Substitutions in a minibinder against dihydrofolate reductase

The starting design is a 66-residue minibinder that lays two helices against dihydrofolate reductase from a Rhodobiaceae bacterium. Every structure and binding effect described here comes from computation, not measurement.

Target sequence: MDSINYLHTIGYAIISHDCFIADATGNMPNGIKNDADWRYFQSELDNSDLLLIGRKSFINFQNIKRNRLIPTSKIKDIEIEKNDLCFFNPKNISIEDAVKVFLPETKKIAVVGGNKVYELVFNSIQFNEFHLTVAHSFYINEGILLNDNIKSLDDIFALMNKNKLTVHKEKELDKNATLYIFKKY

Starting design: NDVDFSGMTEAEAIELYKNMQTQLEEALAFPKLSGTKDEEDEEILTYILRQMGRLADWYKENFENQ

Folding the sequences together gives this model.
Amino acid sequence: MDSINYLHTIGYAIISHDCFIADATGNMPNGIKNDADWRYFQSELDNSDLLLIGRKSFINFQNIKRNRLIPTSKIKDIEIEKNDLCFFNPKNISIEDAVKVFLPETKKIAVVGGNKVYELVFNSIQFNEFHLTVAHSFYINEGILLNDNIKSLDDIFALMNKNKLTVHKEKELDKNATLYIFKKY
Amino acid sequence: NDVDFSGMTEAEAIELYKNMQTQLEEALAFPKLSGTKDEEDEEILTYILRQMGRLADWYKENFENQ
């Protein structure tokens, strides 16, 4: 019998040409930002039931009206702060159980980073899809990688394949950015 | 990384400021839930307060007069 079939978990990330999601200070440089990717991303989030997101990764003030589930080691188990804001400790409660407590009708989870949140999902409920945008005209040079072992786009493809994900679609968003949609096979 | 306000209507700016106020309240509540306040909490609060100040200044320049 396979994993949980009622949760559809989708990862979203944008990376530089040299495969960083953020600079060394944890900030997303302006050069990586892309309007087409941002509009695609916002549309995808509007169609999700729940965001799984780190406390620092997504302070852009547009998430405030979305359901947010935030992993943190600073609490014991789970704390529902508001009807749309929940914190949980993944060492003491699984993502599945946290979702059941917080929003039991959840079907679609958007996982929006940072790198520790992606790692948590890879090591637990896994992704059904991963939507990766590459800003192929921009280099960060030193920063935070999507996963610690990534050195190239080929390493990302290998990571996805190791986790039963293969490229389903490759789409040029504009002259500076390409979207790869990985889906579980 | 600073929020870009260019091109916003007055209604959009007011809504954005309300969203910033809500996120500030959420960020202030977390240290109480966790029982501690750390460097990450300080960074988050500082960032939000800076953006609110920036938007207030931008709003005055673009929609308020002398």

Binder residues V3, L16, M20, Q23, Y47, I48 and Q51 gather around the target's F61. Along the binder's first helix, E26 pairs with target R68 and K82, while F30 and L33 rest against target F87. The connecting loop and the start of the second helix present acidic side chains to target R55, K56 and K74. Substitutions are always in the binder, and each design is made from, and compared with, the best design so far.

1. L33Y replaces a leucine in the first helix that lies against target E81 and F87. The variant is predicted to be affinity-reducing and is set aside. The tyrosine keeps F87, reaches I75 and E79, and hydrogen-bonds to E81, but binder F30 loses touch with target T72 and K74. The larger ring may win its contacts by unseating a neighbor.

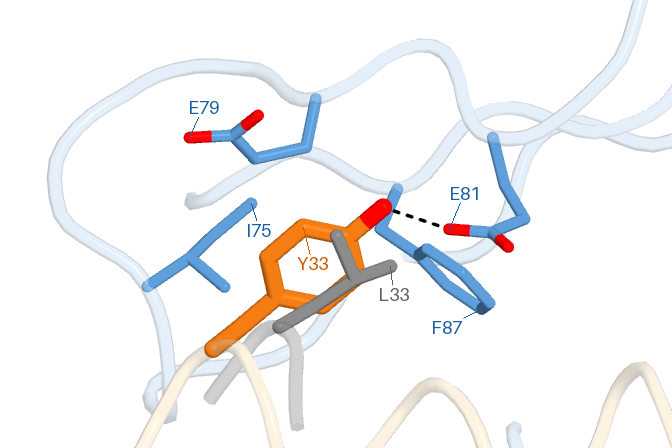
L33Y beside target I75, E79, E81 and F87, with the old side chain gray, the new one orange and target residues blue. Throughout, dashed lines are the polar contacts of just the one model drawn; the text counts only contacts that most of the models share.

2. E26L and Q51D come together. E26 forms salt bridges with target R68 and K82 and touches L85, while Q51, in the second helix, touches target F61. The variant is computed to be strongly affinity-lowering and is dropped. It cannot be placed reliably on the target, so its contacts are unknown. Losing the charge pairs could be responsible, as could bringing a carboxylate near an aromatic ring.

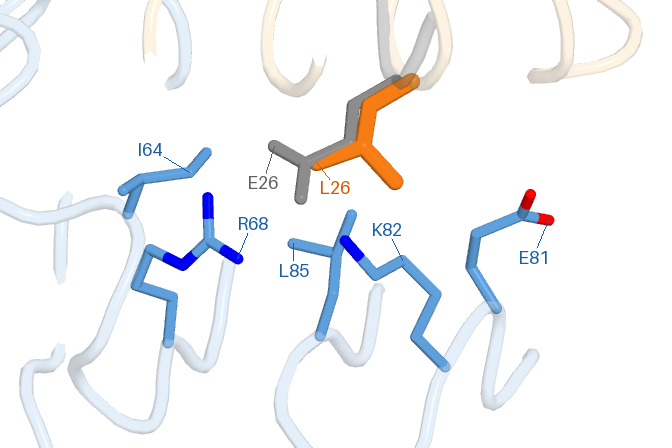
E26L laid onto the earlier design's pose, near target R68, K82 and L85.

3. L33I is combined with T46S. L33 touches target E81 and F87, whereas T46, in the second helix, has no lasting partner. Predicted affinity turns out higher, and both substitutions are carried forward. The isoleucine keeps the leucine's contacts and adds E79, and the serine stays clear of the target. A compact, beta-branched side chain may suit this strand surface, although the gain cannot be assigned to either substitution alone.

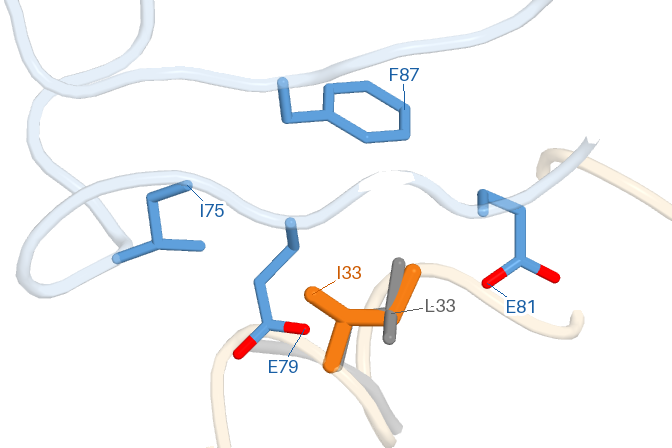
L33I with target I75, E79, E81 and F87.

4. Q23A shortens a glutamine in the first helix that, in the best design so far, lies against target I59, F61 and I64. The likely effect is that binding gets stronger, and the alanine is kept. It still touches F61 and I64. Binder E26 now reaches target F58 and D38 pairs with R55, though N19 gives up a hydrogen bond to the target backbone. Removing a long polar side chain from a hydrophobic patch plausibly lets the helix settle more snugly.

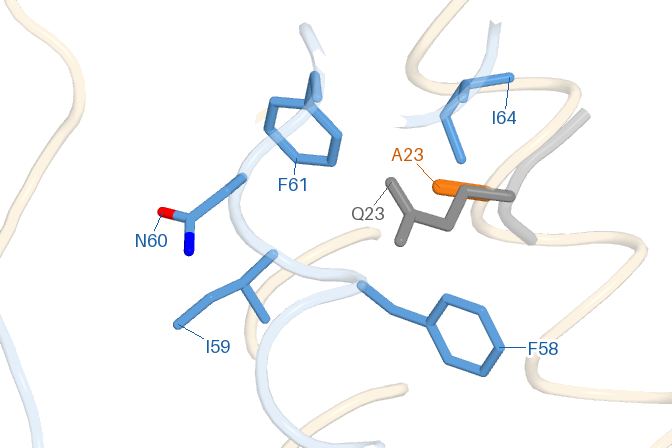
Q23A with target F58, I59, F61 and I64.

5. E26I replaces the glutamate that pairs with target R68 and K82 and lies against F58 and L85, close to the like-charged D84. The computed classification is affinity-reducing, so E26 stays. Isoleucine retains F58 and L85 but cannot form salt bridges, and binder I33 slips off target F87. The charge pairs appear to be worth more than any relief from repulsion by D84.

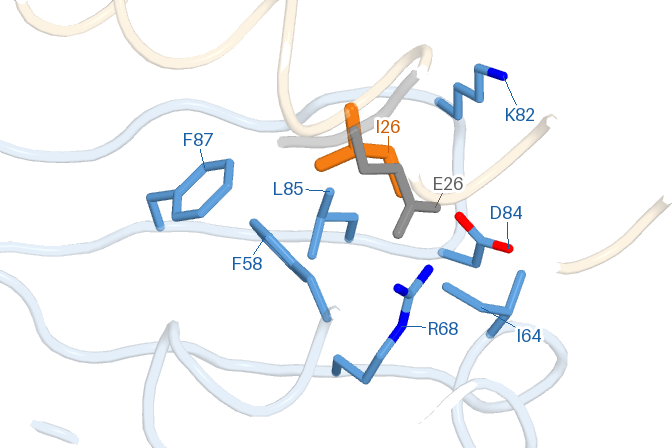
E26I with target F58, R68, K82, D84 and L85.

6. I33L and D41F are made together. I33 touches target E79, E81 and F87, and D41, early in the second helix, forms salt bridges with target R55 and K74. The variant is predicted to be affinity-lowering and is not kept. The leucine holds only F87, and the phenylalanine merely grazes R55. An aromatic ring is probably a poor substitute for a carboxylate between basic side chains, but the reversion at position 33 may share the cost.

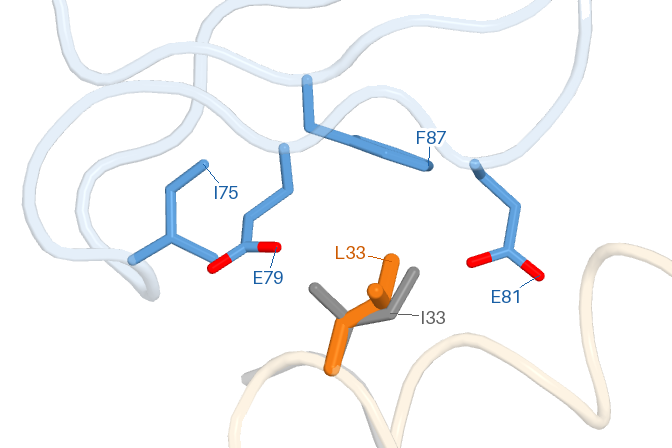
I33L with target I75, E79, E81 and F87.

7. L16M and A27P both alter the first helix, where L16 rests on target F61 and A27 just brushes target F58. Predicted affinity turns out much lower, and the design is discarded. No dependable bound arrangement emerges. Proline lacks the amide hydrogen needed within a helix, making it the likelier cause, though the more flexible methionine is not tested separately.

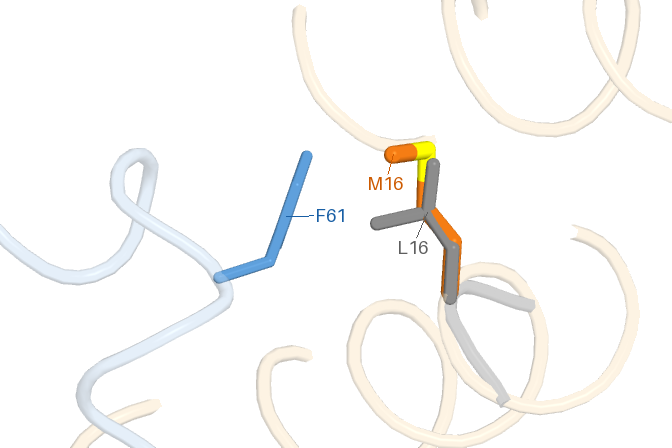
L16M laid onto the earlier design's pose, beside target F61.

8. L55A trims a leucine in the second helix that makes no lasting contact with the target. The expected effect is that binding gets neither stronger nor weaker, and the leucine stays. The alanine also has no partner, consistent with a position outside the interface.

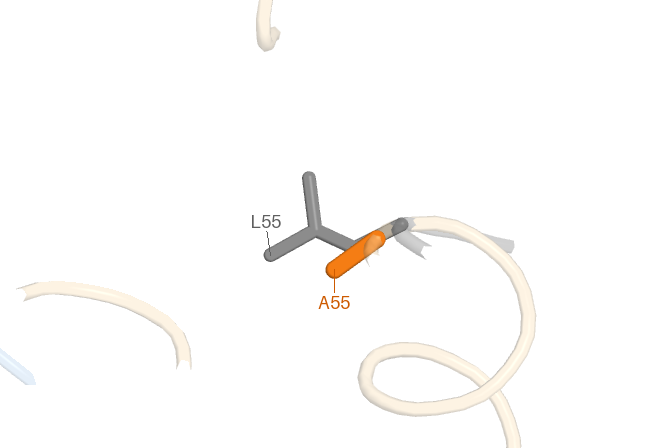
L55A, with no target residue close enough to be drawn.

9. E25Q removes the charge from a residue in the first helix with no steady target partner. The substitution is classed as affinity-neutral in the prediction and is not adopted. The glutamine is equally unengaged, suggesting that this charge contributes little, unlike that of the adjacent E26.

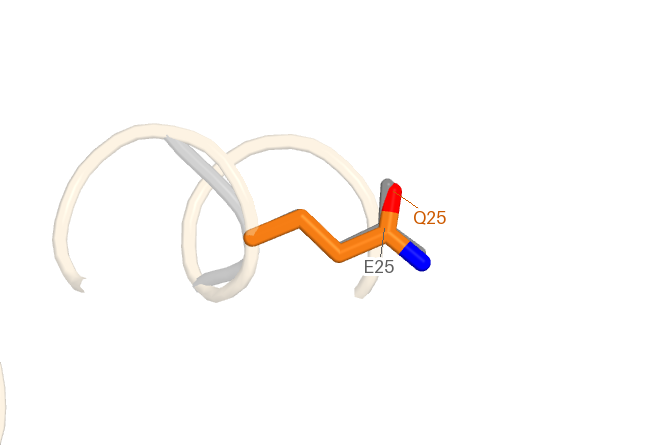
E25Q, with no target residue within drawing range.

10. D2P changes an aspartate in the binder's N-terminal loop that does not consistently meet the target. The variant is modelled as affinity-preserving, and the best design so far is unchanged. The proline brushes target N30, and binder N1 gains contact with target P29. A loop can often accommodate proline, and these peripheral contacts seem too light to matter.

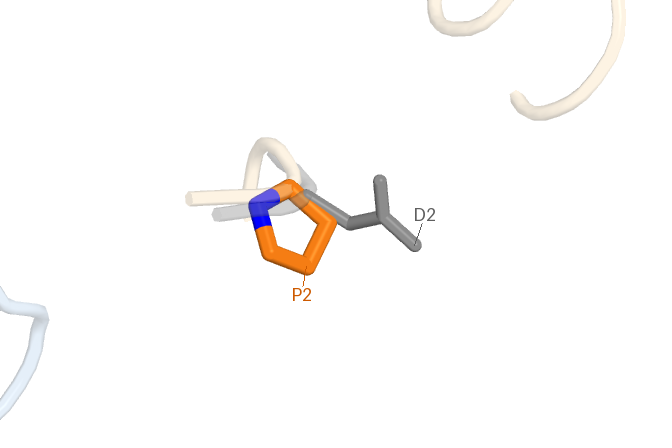
D2P, with no target residue near enough to show.

11. E26L, now alone, replaces the glutamate that pairs with target R68 and K82 and touches F58 and L85. Predicted affinity turns out lower, and the glutamate is retained. Like isoleucine, leucine keeps the hydrophobic contacts and forfeits the salt bridges. Binder E25 picks up target K82, apparently without making good the loss. The drop is smaller than in design 2, hinting that Q51D contributed there, although the parent designs differ.

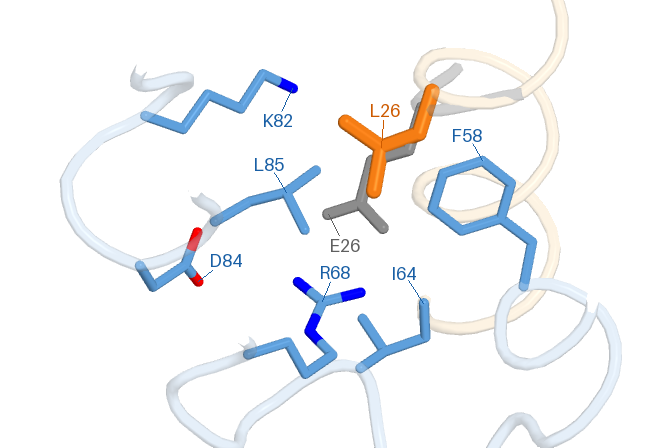
E26L with target F58, R68, K82, D84 and L85.

12. P31V replaces a proline in the first helix that has no lasting contact with the target. The likely effect is that binding gets stronger, and the valine is carried forward. It makes no steady contact either, but binder A29 now meets target E81, and T36 hydrogen-bonds to target K74, including through the backbone. The benefit is presumably indirect: removing the proline may let the helix and the following loop fit the target more closely.

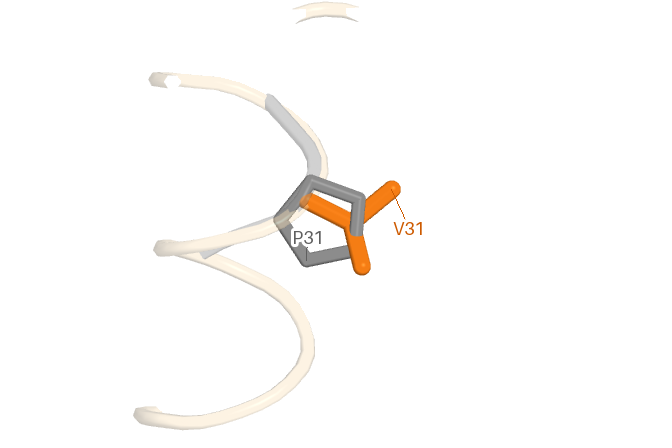
P31V, with no target residue close enough to be drawn.

13. F30K is paired with E43Q. F30 lies among target R55, T72, K74 and F87, while E43, in the second helix, only skims target K56. The computed classification is strongly affinity-reducing, and neither is kept. The lysine holds only F87, the glutamine has no steady partner, and binder A27, A29 and I33 each lose contact with a target residue. Exchanging a well-enclosed ring for a positive charge near R55 and K74 is the probable cause, though F30K is not isolated.

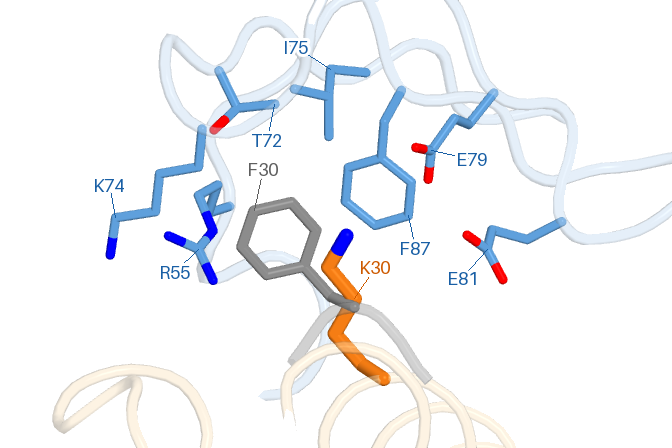
F30K with target R55, T72, K74 and F87.

14. A23Y enlarges the alanine that sits against target F61. The variant is predicted to be affinity-lowering, so the alanine stays. Tyrosine spreads across F58, I59, F61 and I64, but binder A27 loses F58, I33 loses F87, and T36 loses its backbone hydrogen bond to K74. As with the original glutamine, bulk here seems to keep the rest of the helix from seating well.

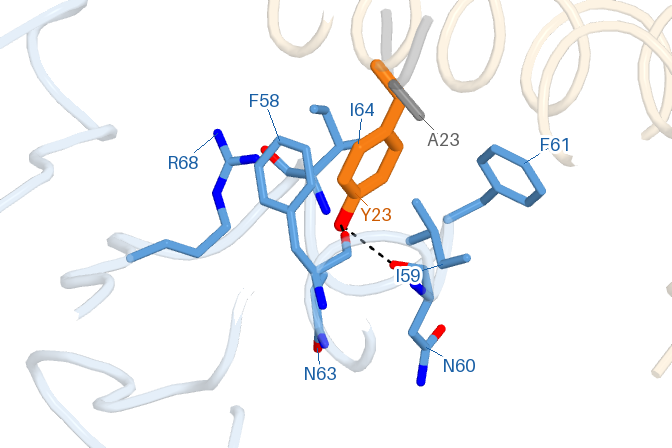
A23Y with target F58, I59, F61 and I64.

15. Q51E puts a charge on the side chain in the second helix that touches target F61. Predicted affinity turns out essentially unchanged, and the glutamine is retained. The glutamate no longer holds F61, which suggests that this contact is dispensable. Whether the shorter aspartate of design 2 would be tolerated alone remains unknown.

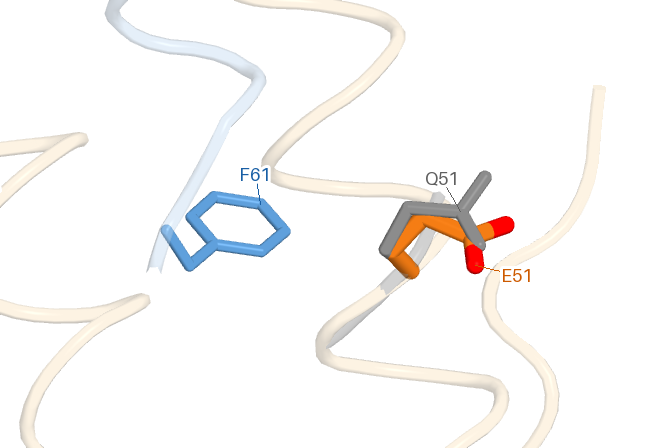
Q51E beside target F61.

16. A27L enlarges an alanine in the first helix that rests against target F58. The expected effect is that binding gets neither stronger nor weaker, and the substitution is not adopted. Leucine also touches F58, while binder I33 loses E81 and F87. Any benefit of the larger side chain may be offset by the looser fit nearby.

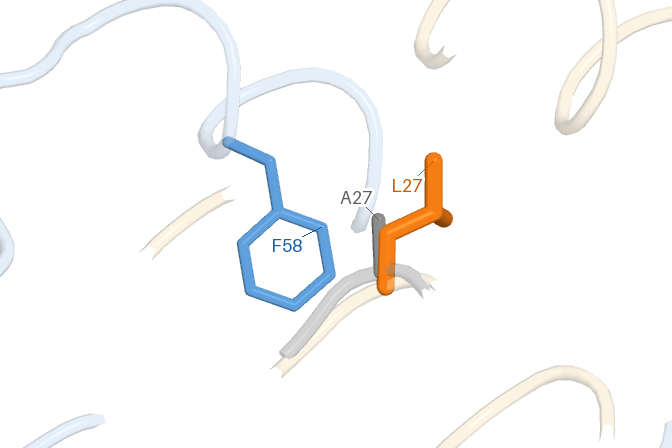
A27L beside target F58.

The best design overall is design 12, which carries Q23A, P31V, L33I and T46S. It is predicted to bind far better than the starting design, with a confidently modelled interface.

Final design: NDVDFSGMTEAEAIELYKNMQTALEEALAFVKISGTKDEEDEEILSYILRQMGRLADWYKENFENQ

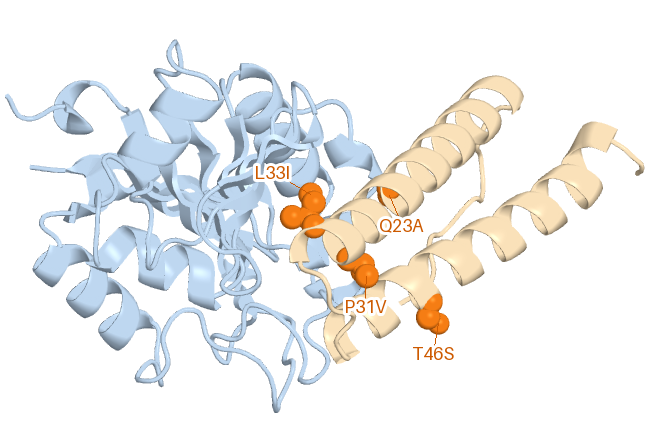
The final complex, with the target pale blue, the binder pale orange and side chains that differ from the start as orange spheres.

The predictions favor a binder that surrounds the target's F61 with hydrophobic side chains, here V3, L16, M20, Y47 and I48, and keeps position 23 small, with alanine preferred to glutamine or tyrosine. Position 26 is best served by glutamate, which pairs with target R68 and K82 as neither leucine nor isoleucine can. The evidence from paired substitutions also points to an aromatic ring at 30, isoleucine at 33 against target F87, and an acid at 41, which joins D38 and E40 in meeting the basic patch of target R55 and K74.

The models disfavor bulky rings at 23 and 33 even when they add contacts, and probably a positive charge at 30. Proline seems best kept out of the first helix, where valine is preferred at 31 despite having no steady contact with the target. Positions 2, 25, 27, 51 and 55 each accept at least one alternative with little predicted change.